# Substitutions in a minibinder against SigM

The target was the RNA polymerase sigma factor SigM from Flavobacteriaceae.

Target sequence: MSKDTREEETNLISGCVLKSRIDQERLYKKYYGYVMAIGMAYCTNKDVAREVVDDVFIKIFDSIDSFDRNQSFKGWVRRITINCAIDEFRRNKKHLYHLDISECPLDLPAVDLLDQLNIDDIHNLLGELPEILRTVFNLYEIEGYNHKEISEFMGIGESSSRTYLARAKERLRSMVTRHFNQ

Starting binder sequence: SLKYFLEYIFDKEGDNLEEDDEELSEEKRELRKRASKELREMYGSYEVDFEAEDEDPFEKFEKKYNKDKGLQ

The predicted pose of the binder on its target:
């Protein structure tokens, strides 16, 4: 992080601790895109993600006076964002359904062909996963939660967490393989 | 690049439903760690366009935040 960026962040945090509206607006605008992008990774539509973003910034401004300045502020924001997104997931009762998906394994593409996938391709493929599979995948593979923690966090069985992760990976492999075979 | 993510996801031997990640070999744990870092960086660099909104998102948020605090 550049010297100017670190000084700006420190000043914004201090202003937000003092409840300065100007600094709150600057912090919001600085981190909105980051928070919204994370929210969209967990939510099925943009309107739900916007509600999560609102909840995140309420929490940030209400608890920023307790932020440990020896830790990464961006990391702290990320943690709050994940927690708010999962809280929204749990409040939305449509989510715990049984997946009846039968998938045939496909031949793996050549390794050099896999190097041709760009960031946008993978982002879109992850977005095509059913919500429950995408959520377990994100918590396990991106955030590093273990299956016991995911079980407690999401209110699902530990064996269900393992099954959903395996299905998410199988589906991703199938989607990637199909993408290159077109 | 997503090199480690792709190597990780296509490693079917890592799909052990009965093992926790703490029981993985050091090599597989390191591969997962690198794949995880690639994915976090992908999401962290993918920002949503703030300027396309009809209403200033902060003004809309501020109304909600002030209402939650019992302010007008």
């Amino acid at each position: 992080m550049s010297k100017d960026t670190r000084e700006e962040e420190t000043n914004l945090i201090s202003g937000c601790v003092l409840k300065s509206r100007i600094d709150q607006e600057r912090l919001y605008k600085k981190y909105y895109g980051y928070v919204m992008a994370i929210g969209m990774a967990y939510c099925t539509n943009k309107d739900v993600a916007r509600e999560v973003v609102d909840d995140v910034f309420i929490k940030i401004f209400d608890s920023i006076d307790s932020f440990d300045r020896n830790q990464s502020f961006k990391g702290w924001v990320r943690r709050i964002t994940i927690n708010c997104a999962i809280d929204e997931f749990r409040r939305n009762k449509k989510h715990l359904y049984h997946l009846d998906i039968s998938e045939c394994p496909l031949d793996l593409p050549a390794v050099d062909l896999l190097d041709q996938l760009n960031i946008d391709d993978i982002h879109n493929l992850l977005g095509e996963l059913p919500e429950i599979l995408r959520t377990v995948f994100n918590l396990y593979e991106i955030e590093g939660y273990n299956h016991k923690e995911i079980s407690e966090f999401m209110g699902i069985g530990e064996s269900s967490s393992r099954t959903y992760l395996a299905r998410a990976k199988e589906r991703l492999r199938s989607m990637v393989t199909r993408h290159f075979n077109q | 690049s997503l090199k480690y993510f792709l190597e990780y996801i296509f490693d079917k031997e890592g799909d052990n439903l009965e093992e926790d990640d703490e029981e993985l070999s050091e090599e597989k744990r390191e591969l997962r760690k690198r794949a995880s870092k690639e994915l976090r960086e992908m999401y962290g660099s993918y920002e949503v366009d703030f300027e396309a909104e009809d209403e200033d998102p902060f003004e809309k948020f501020e109304k909600k935040y002030n209402k939650d605090k019992g302010l007008q």

All structures and effects described here were predicted by models, and none was tested by experiment.

## Step 1: Glu18Asp and Tyr65Arg

Binder Glu18, in a loop, had no lasting contact, while Tyr65 in helix 3 lay against target Ile58 and Phe61 and hydrogen-bonded to Asp62. Together, the substitutions left predicted affinity about level, so the starting design remained the incumbent. Asp18 formed a salt bridge with target Arg162, and Arg65 a hydrogen bond with target Gln24, perhaps offsetting the lost aromatic packing.

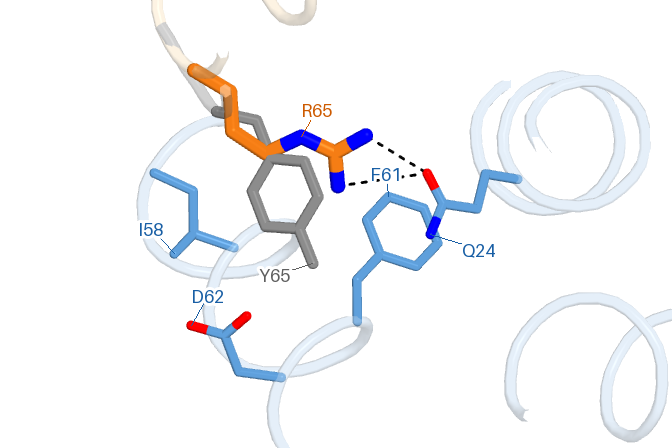
Tyr65Arg, with the old side chain gray, the new one orange, and target Gln24, Ile58, Phe61 and Asp62 blue. Each close-up shows one of several predicted models, with close polar atoms joined by dashes; the text follows the consensus of the predictions, so the two can differ.

## Step 2: Leu39Ile

Leu39 in binder helix 2 rested on target Phe137 and Ile142. Isoleucine was predicted to stabilize the complex and was carried forward. It only grazed target Ile119, Glu141 and Ile142, so its own contacts did not explain the gain.

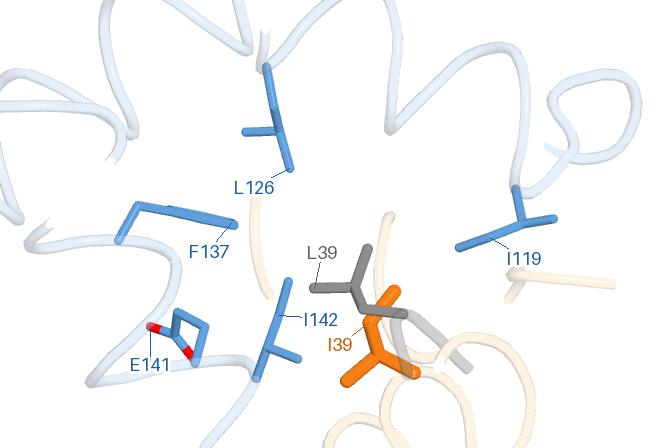
Leu39Ile beside target Ile119, Phe137, Glu141 and Ile142.

## Step 3: Tyr8Leu and Arg32Asp

Tyr8 in binder helix 1 hydrogen-bonded to target Glu141 and Lys169; Arg32 in helix 2 had no persistent partner in the incumbent. The pair was expected to reduce affinity sharply and was dropped. The binder shifted, with Leu8 still touching both target residues. Asp32 sat near target Glu141, suggesting repulsion between the carboxylates.

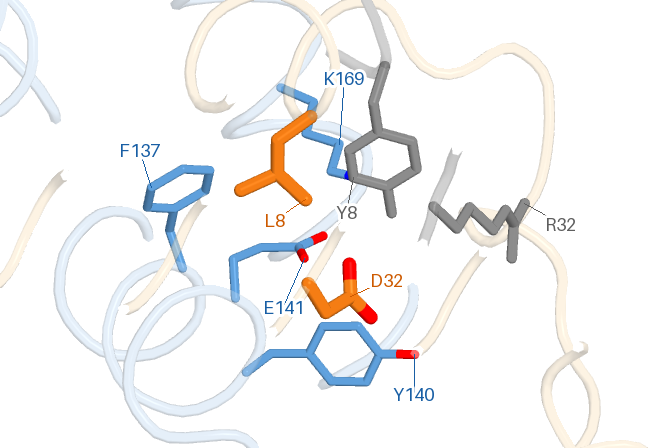
Tyr8Leu and Arg32Asp near target Tyr140, Glu141 and Lys169.

## Step 4: Pro57Ala and Phe58Pro

In binder helix 3, Pro57 touched target Tyr28 and Tyr32, and Phe58 touched target Gln24, Glu25 and Tyr28. Predicted stability hardly moved, and the incumbent stayed. Both replacements still reached target Tyr28, and binder Asp54 gained a hydrogen bond to target Tyr32, possibly compensating for the missing phenyl ring.

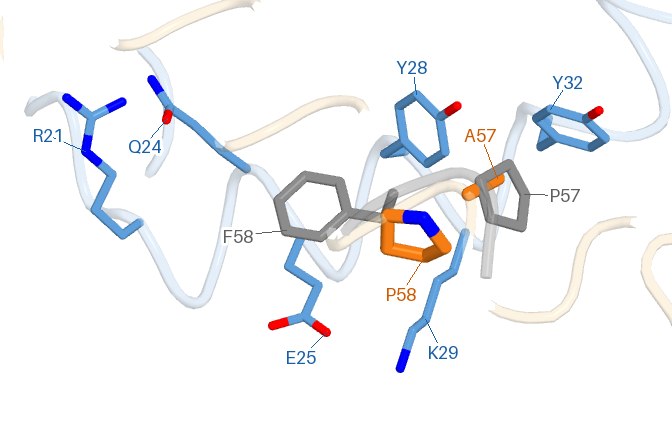
Pro57Ala and Phe58Pro with target Gln24, Glu25, Tyr28 and Tyr32.

## Step 5: Tyr8Leu and Arg40Asp

Binder Tyr8 still engaged target Glu141 and Lys169, while Arg40 in helix 2 hydrogen-bonded to the backbone of target Ile142. This combination was expected to enhance affinity and became the incumbent.

In a shifted pose, Asp40 formed salt bridges with target Lys74 and Arg78 and a hydrogen bond with Tyr34. Leu8 made the same contacts as in step 3, so the contrast probably came from its partner: here the aspartate faced a basic patch instead of a glutamate. Neither substitution was tested alone, however.

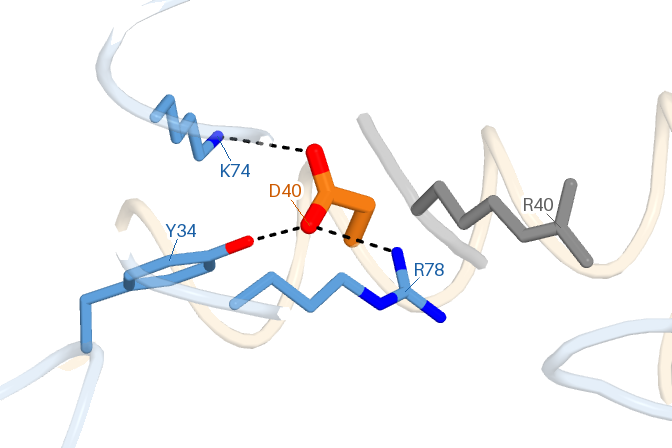
Arg40Asp, with the old binder overlaid on the new pose, near target Tyr34, Lys74 and Arg78.

## Step 6: Leu2Met

Leu2, near the binder's amino terminus, lay against target Leu117 and Ile122. Methionine made no appreciable difference to predicted affinity and was not retained. It met the same residues, suggesting that either hydrophobic side chain suited this surface.

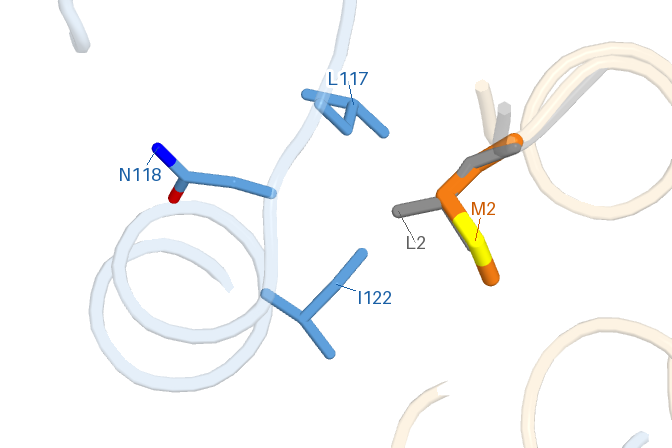
Leu2Met beside target Leu117, Asn118 and Ile122.

## Step 7: Phe10Met and Phe50Leu

Phe10 in binder helix 1 contacted target Arg173 and Val176, and loop residue Phe50 contacted target Tyr32. The modelled complex was about as stable as the incumbent, which stood. Met10 kept only target Arg173, while Leu50 reached target Lys29 and Tyr32. Neither aromatic ring appeared essential when another nonpolar group replaced it.

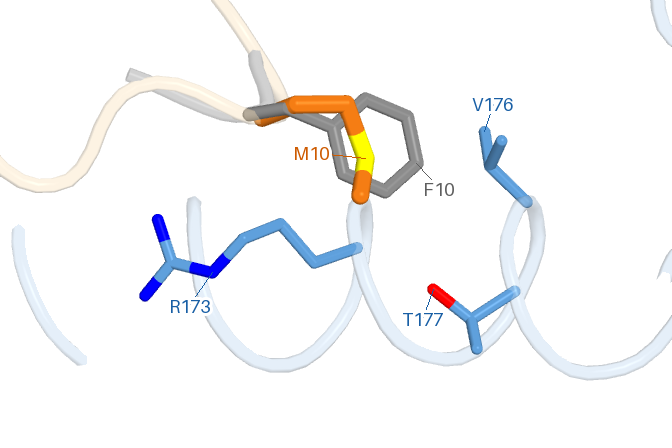
Phe10Met near target Arg173, Val176 and Thr177.

## Step 8: Ile9Lys and Phe61Tyr

Ile9 in binder helix 1 nestled against target Leu172 and Arg173. Binder Phe61, in helix 3, sat among target Tyr28, Asp54, Phe57, Ile58 and Phe61. The substitutions were predicted to destabilize the complex greatly and were discarded.

Lys9 paired with target Glu141 but approached the like-charged Lys169. The pose moved, and binder Phe5 lost target Phe137 and Ile142. Tyr61 kept most of its neighbours, making the charge at a formerly hydrophobic position the likelier cause, although the added hydroxyl may also have mattered.

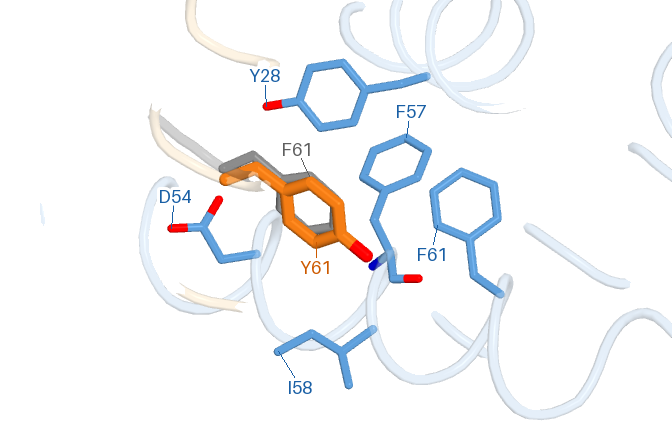
Binder Phe61Tyr among target Tyr28, Asp54, Phe57, Ile58 and Phe61.

## Step 9: Ser1Tyr and Phe5Trp

The binder's terminal Ser1 brushed target Asp115, and Phe5 in helix 1 leaned on target Phe137 and Ile142. Expected to reduce affinity, the pair was set aside. Tyr1 contacted target Asp115 and Gln116, while Trp5 reached target Leu117, Ile122, Leu125 and Phe137. Binder positions 5 and 39 both lost target Ile142, so the bulkier indole may have disturbed the fit.

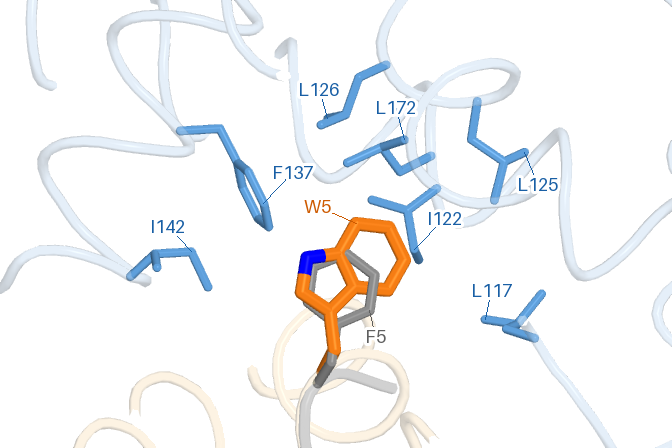
Phe5Trp among target Leu117, Ile122, Leu125, Phe137 and Ile142.

## Step 10: Ser1Tyr and Ile9Tyr

Binder Ser1 lay loosely by target Asp115, and Ile9 against target Leu172 and Arg173. A large destabilization was predicted, and neither substitution was kept. Tyr1 found no lasting partner. Tyr9 met target Phe137 instead of its former neighbours, while binder Phe5 lost target Phe137 and Ile142. The ring plausibly crowded this hydrophobic cluster, though its effect was not isolated.

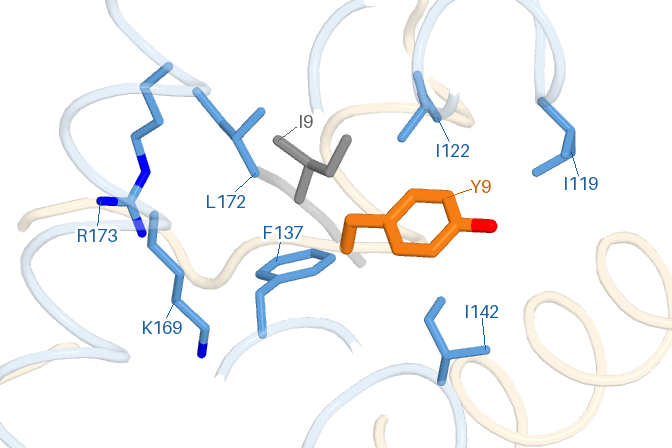
Ile9Tyr with target Phe137, Ile142, Leu172 and Arg173.

## Step 11: Gly14Thr and Glu19Leu

In the loop after binder helix 1, Gly14 skimmed target Tyr140 and Leu165, and the Glu19 backbone hydrogen-bonded to target Arg162. The pair was predicted to stabilize the complex, and both entered the incumbent.

Thr14 settled against target Tyr140 and Leu165 and hydrogen-bonded to Lys169, while Leu19 preserved the backbone bond. Threonine's methyl and hydroxyl groups may have suited this mixed surface, but removing a charge from the acidic loop could also have helped.

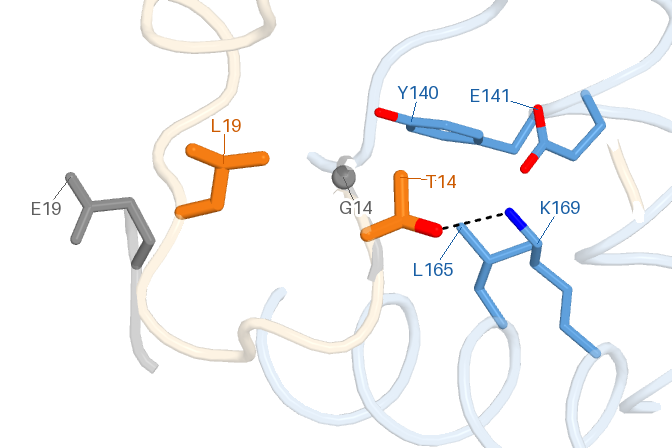
Gly14Thr and Glu19Leu, with target Tyr140, Leu165 and Lys169.

## Step 12: Tyr65Trp

Binder Tyr65 covered target Ile58 and Phe61 and hydrogen-bonded to Asp62. Expected affinity was essentially unchanged, so tyrosine stayed. Tryptophan kept the hydrophobic contacts and added target Gln24, but both it and binder Lys69 lacked the earlier bonds to target Asp62, apparently an even trade.

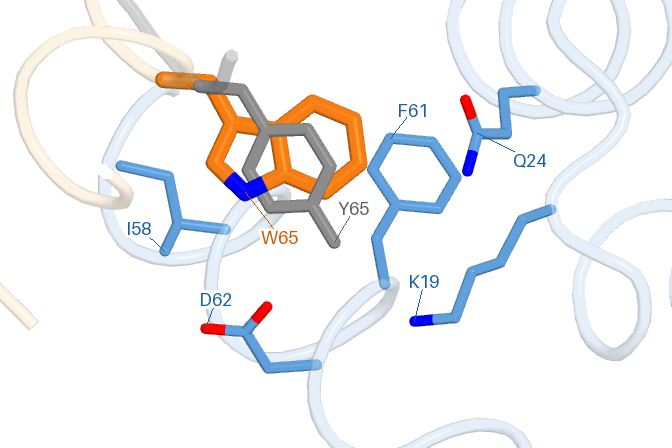
Tyr65Trp near target Gln24, Ile58, Phe61 and Asp62.

## Step 13: Asp11Ser

Binder loop residue Asp11 formed a salt bridge with target Lys169, near the like-charged Glu141, and its backbone bonded to target Lys169 and Arg173. Serine was predicted to be neutral and was not adopted. It kept the backbone bonds and hydrogen-bonded to Lys169, probably giving up attraction and repulsion in similar measure.

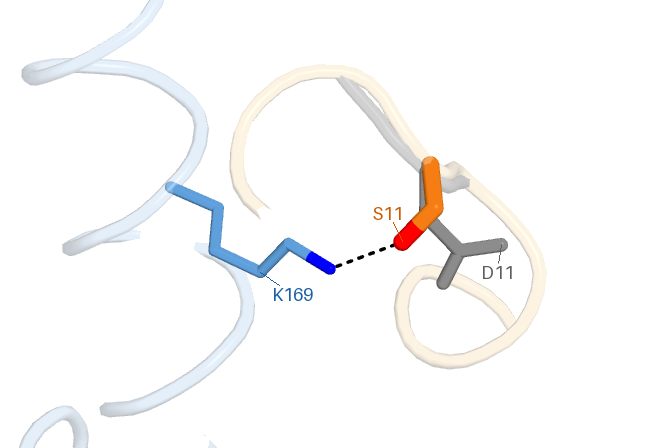
Asp11Ser beside target Lys169.

## Step 14: Asp11Leu and Asp56Glu

Binder Asp11 paired with target Lys169, and Asp56, just before helix 3, paired with target Lys29 near Glu25. These substitutions were expected to reduce affinity, leaving the incumbent in place. Glu56 reproduced the old contacts, whereas Leu11 kept only its backbone bonds. Given serine's tolerance, target Lys169 seemed to favor a polar partner, though Glu56 could not be cleared.

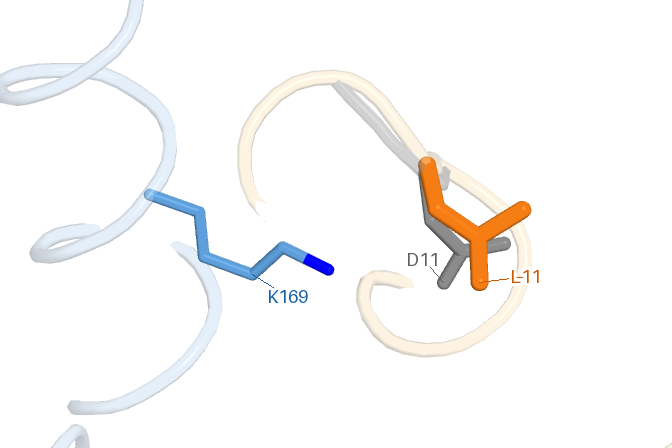
Asp11Leu beside target Lys169.

## Step 15: Leu2Arg and Asp21Leu

Binder Leu2 touched target Leu117 and Ile122, and loop residue Asp21 hydrogen-bonded to the backbone of target His147 and Lys148. The variant was predicted to destabilize the complex and was dropped. Arg2 bonded to the backbone of target Leu117 but lost Ile122. Leu21, whose side chain cannot accept hydrogen bonds, merely grazed target Arg162. Either loss could have been responsible.

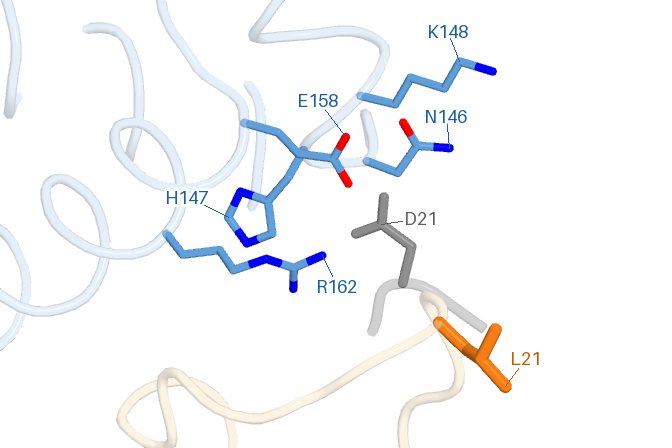
Asp21Leu near target Asn146, His147, Lys148 and Arg162.

## Step 16: Lys28Tyr

Lys28 in binder helix 2 formed a salt bridge with target Glu141, close to the like-charged Lys169. Tyrosine left predicted stability much the same and was not kept. It hydrogen-bonded to both residues, a gain perhaps cancelled when binder Asp11 lost its salt bridge to target Lys169.

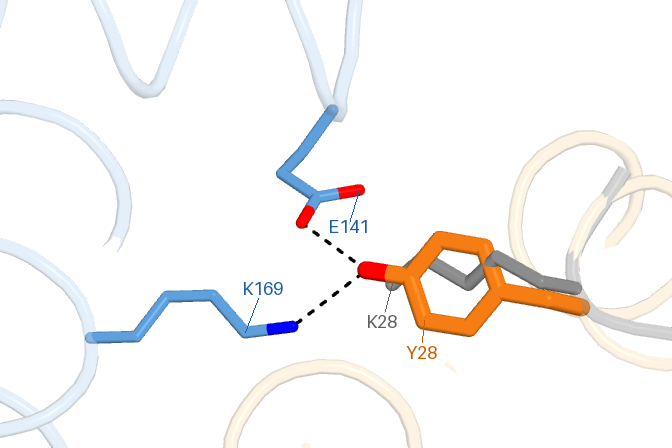
Lys28Tyr with target Glu141 and Lys169.

## The resulting design

The best design was the incumbent from step 11, carrying Tyr8Leu, Gly14Thr, Glu19Leu, Leu39Ile and Arg40Asp. Together these were expected to enhance affinity greatly over the start, and the interface was modelled with confidence.

Final binder sequence: SLKYFLELIFDKETDNLELDDEELSEEKRELRKRASKEIDEMYGSYEVDFEAEDEDPFEKFEKKYNKDKGLQ

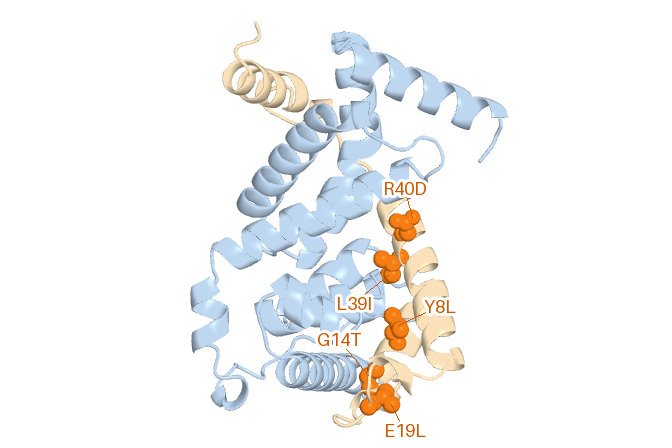
The whole final complex, with the target pale blue, the binder pale orange and the substituted side chains as orange spheres.

## What the predictions favored

The predictions favored hydrophobic binder residues of the right size: Phe5 and Ile39 by target Ile142, Ile9 by target Leu172, and leucine or methionine at position 2. On helix 3, binder Phe61 and Tyr65 covered the patch around target Ile58, with position 65 tolerating alternatives.

Favored polar groups matched their surroundings: binder Asp40 faced target Lys74 and Arg78, Thr14 and a small polar residue at position 11 met target Lys169, and Asp21 bonded to the target backbone.

Although inferred from paired substitutions, the features to avoid were charge or a large ring at binder position 9, extra bulk at 5, an acid at 32 beside target Glu141, arginine at 2, and leucine in place of the hydrogen-bonding side chains at 11 and 21.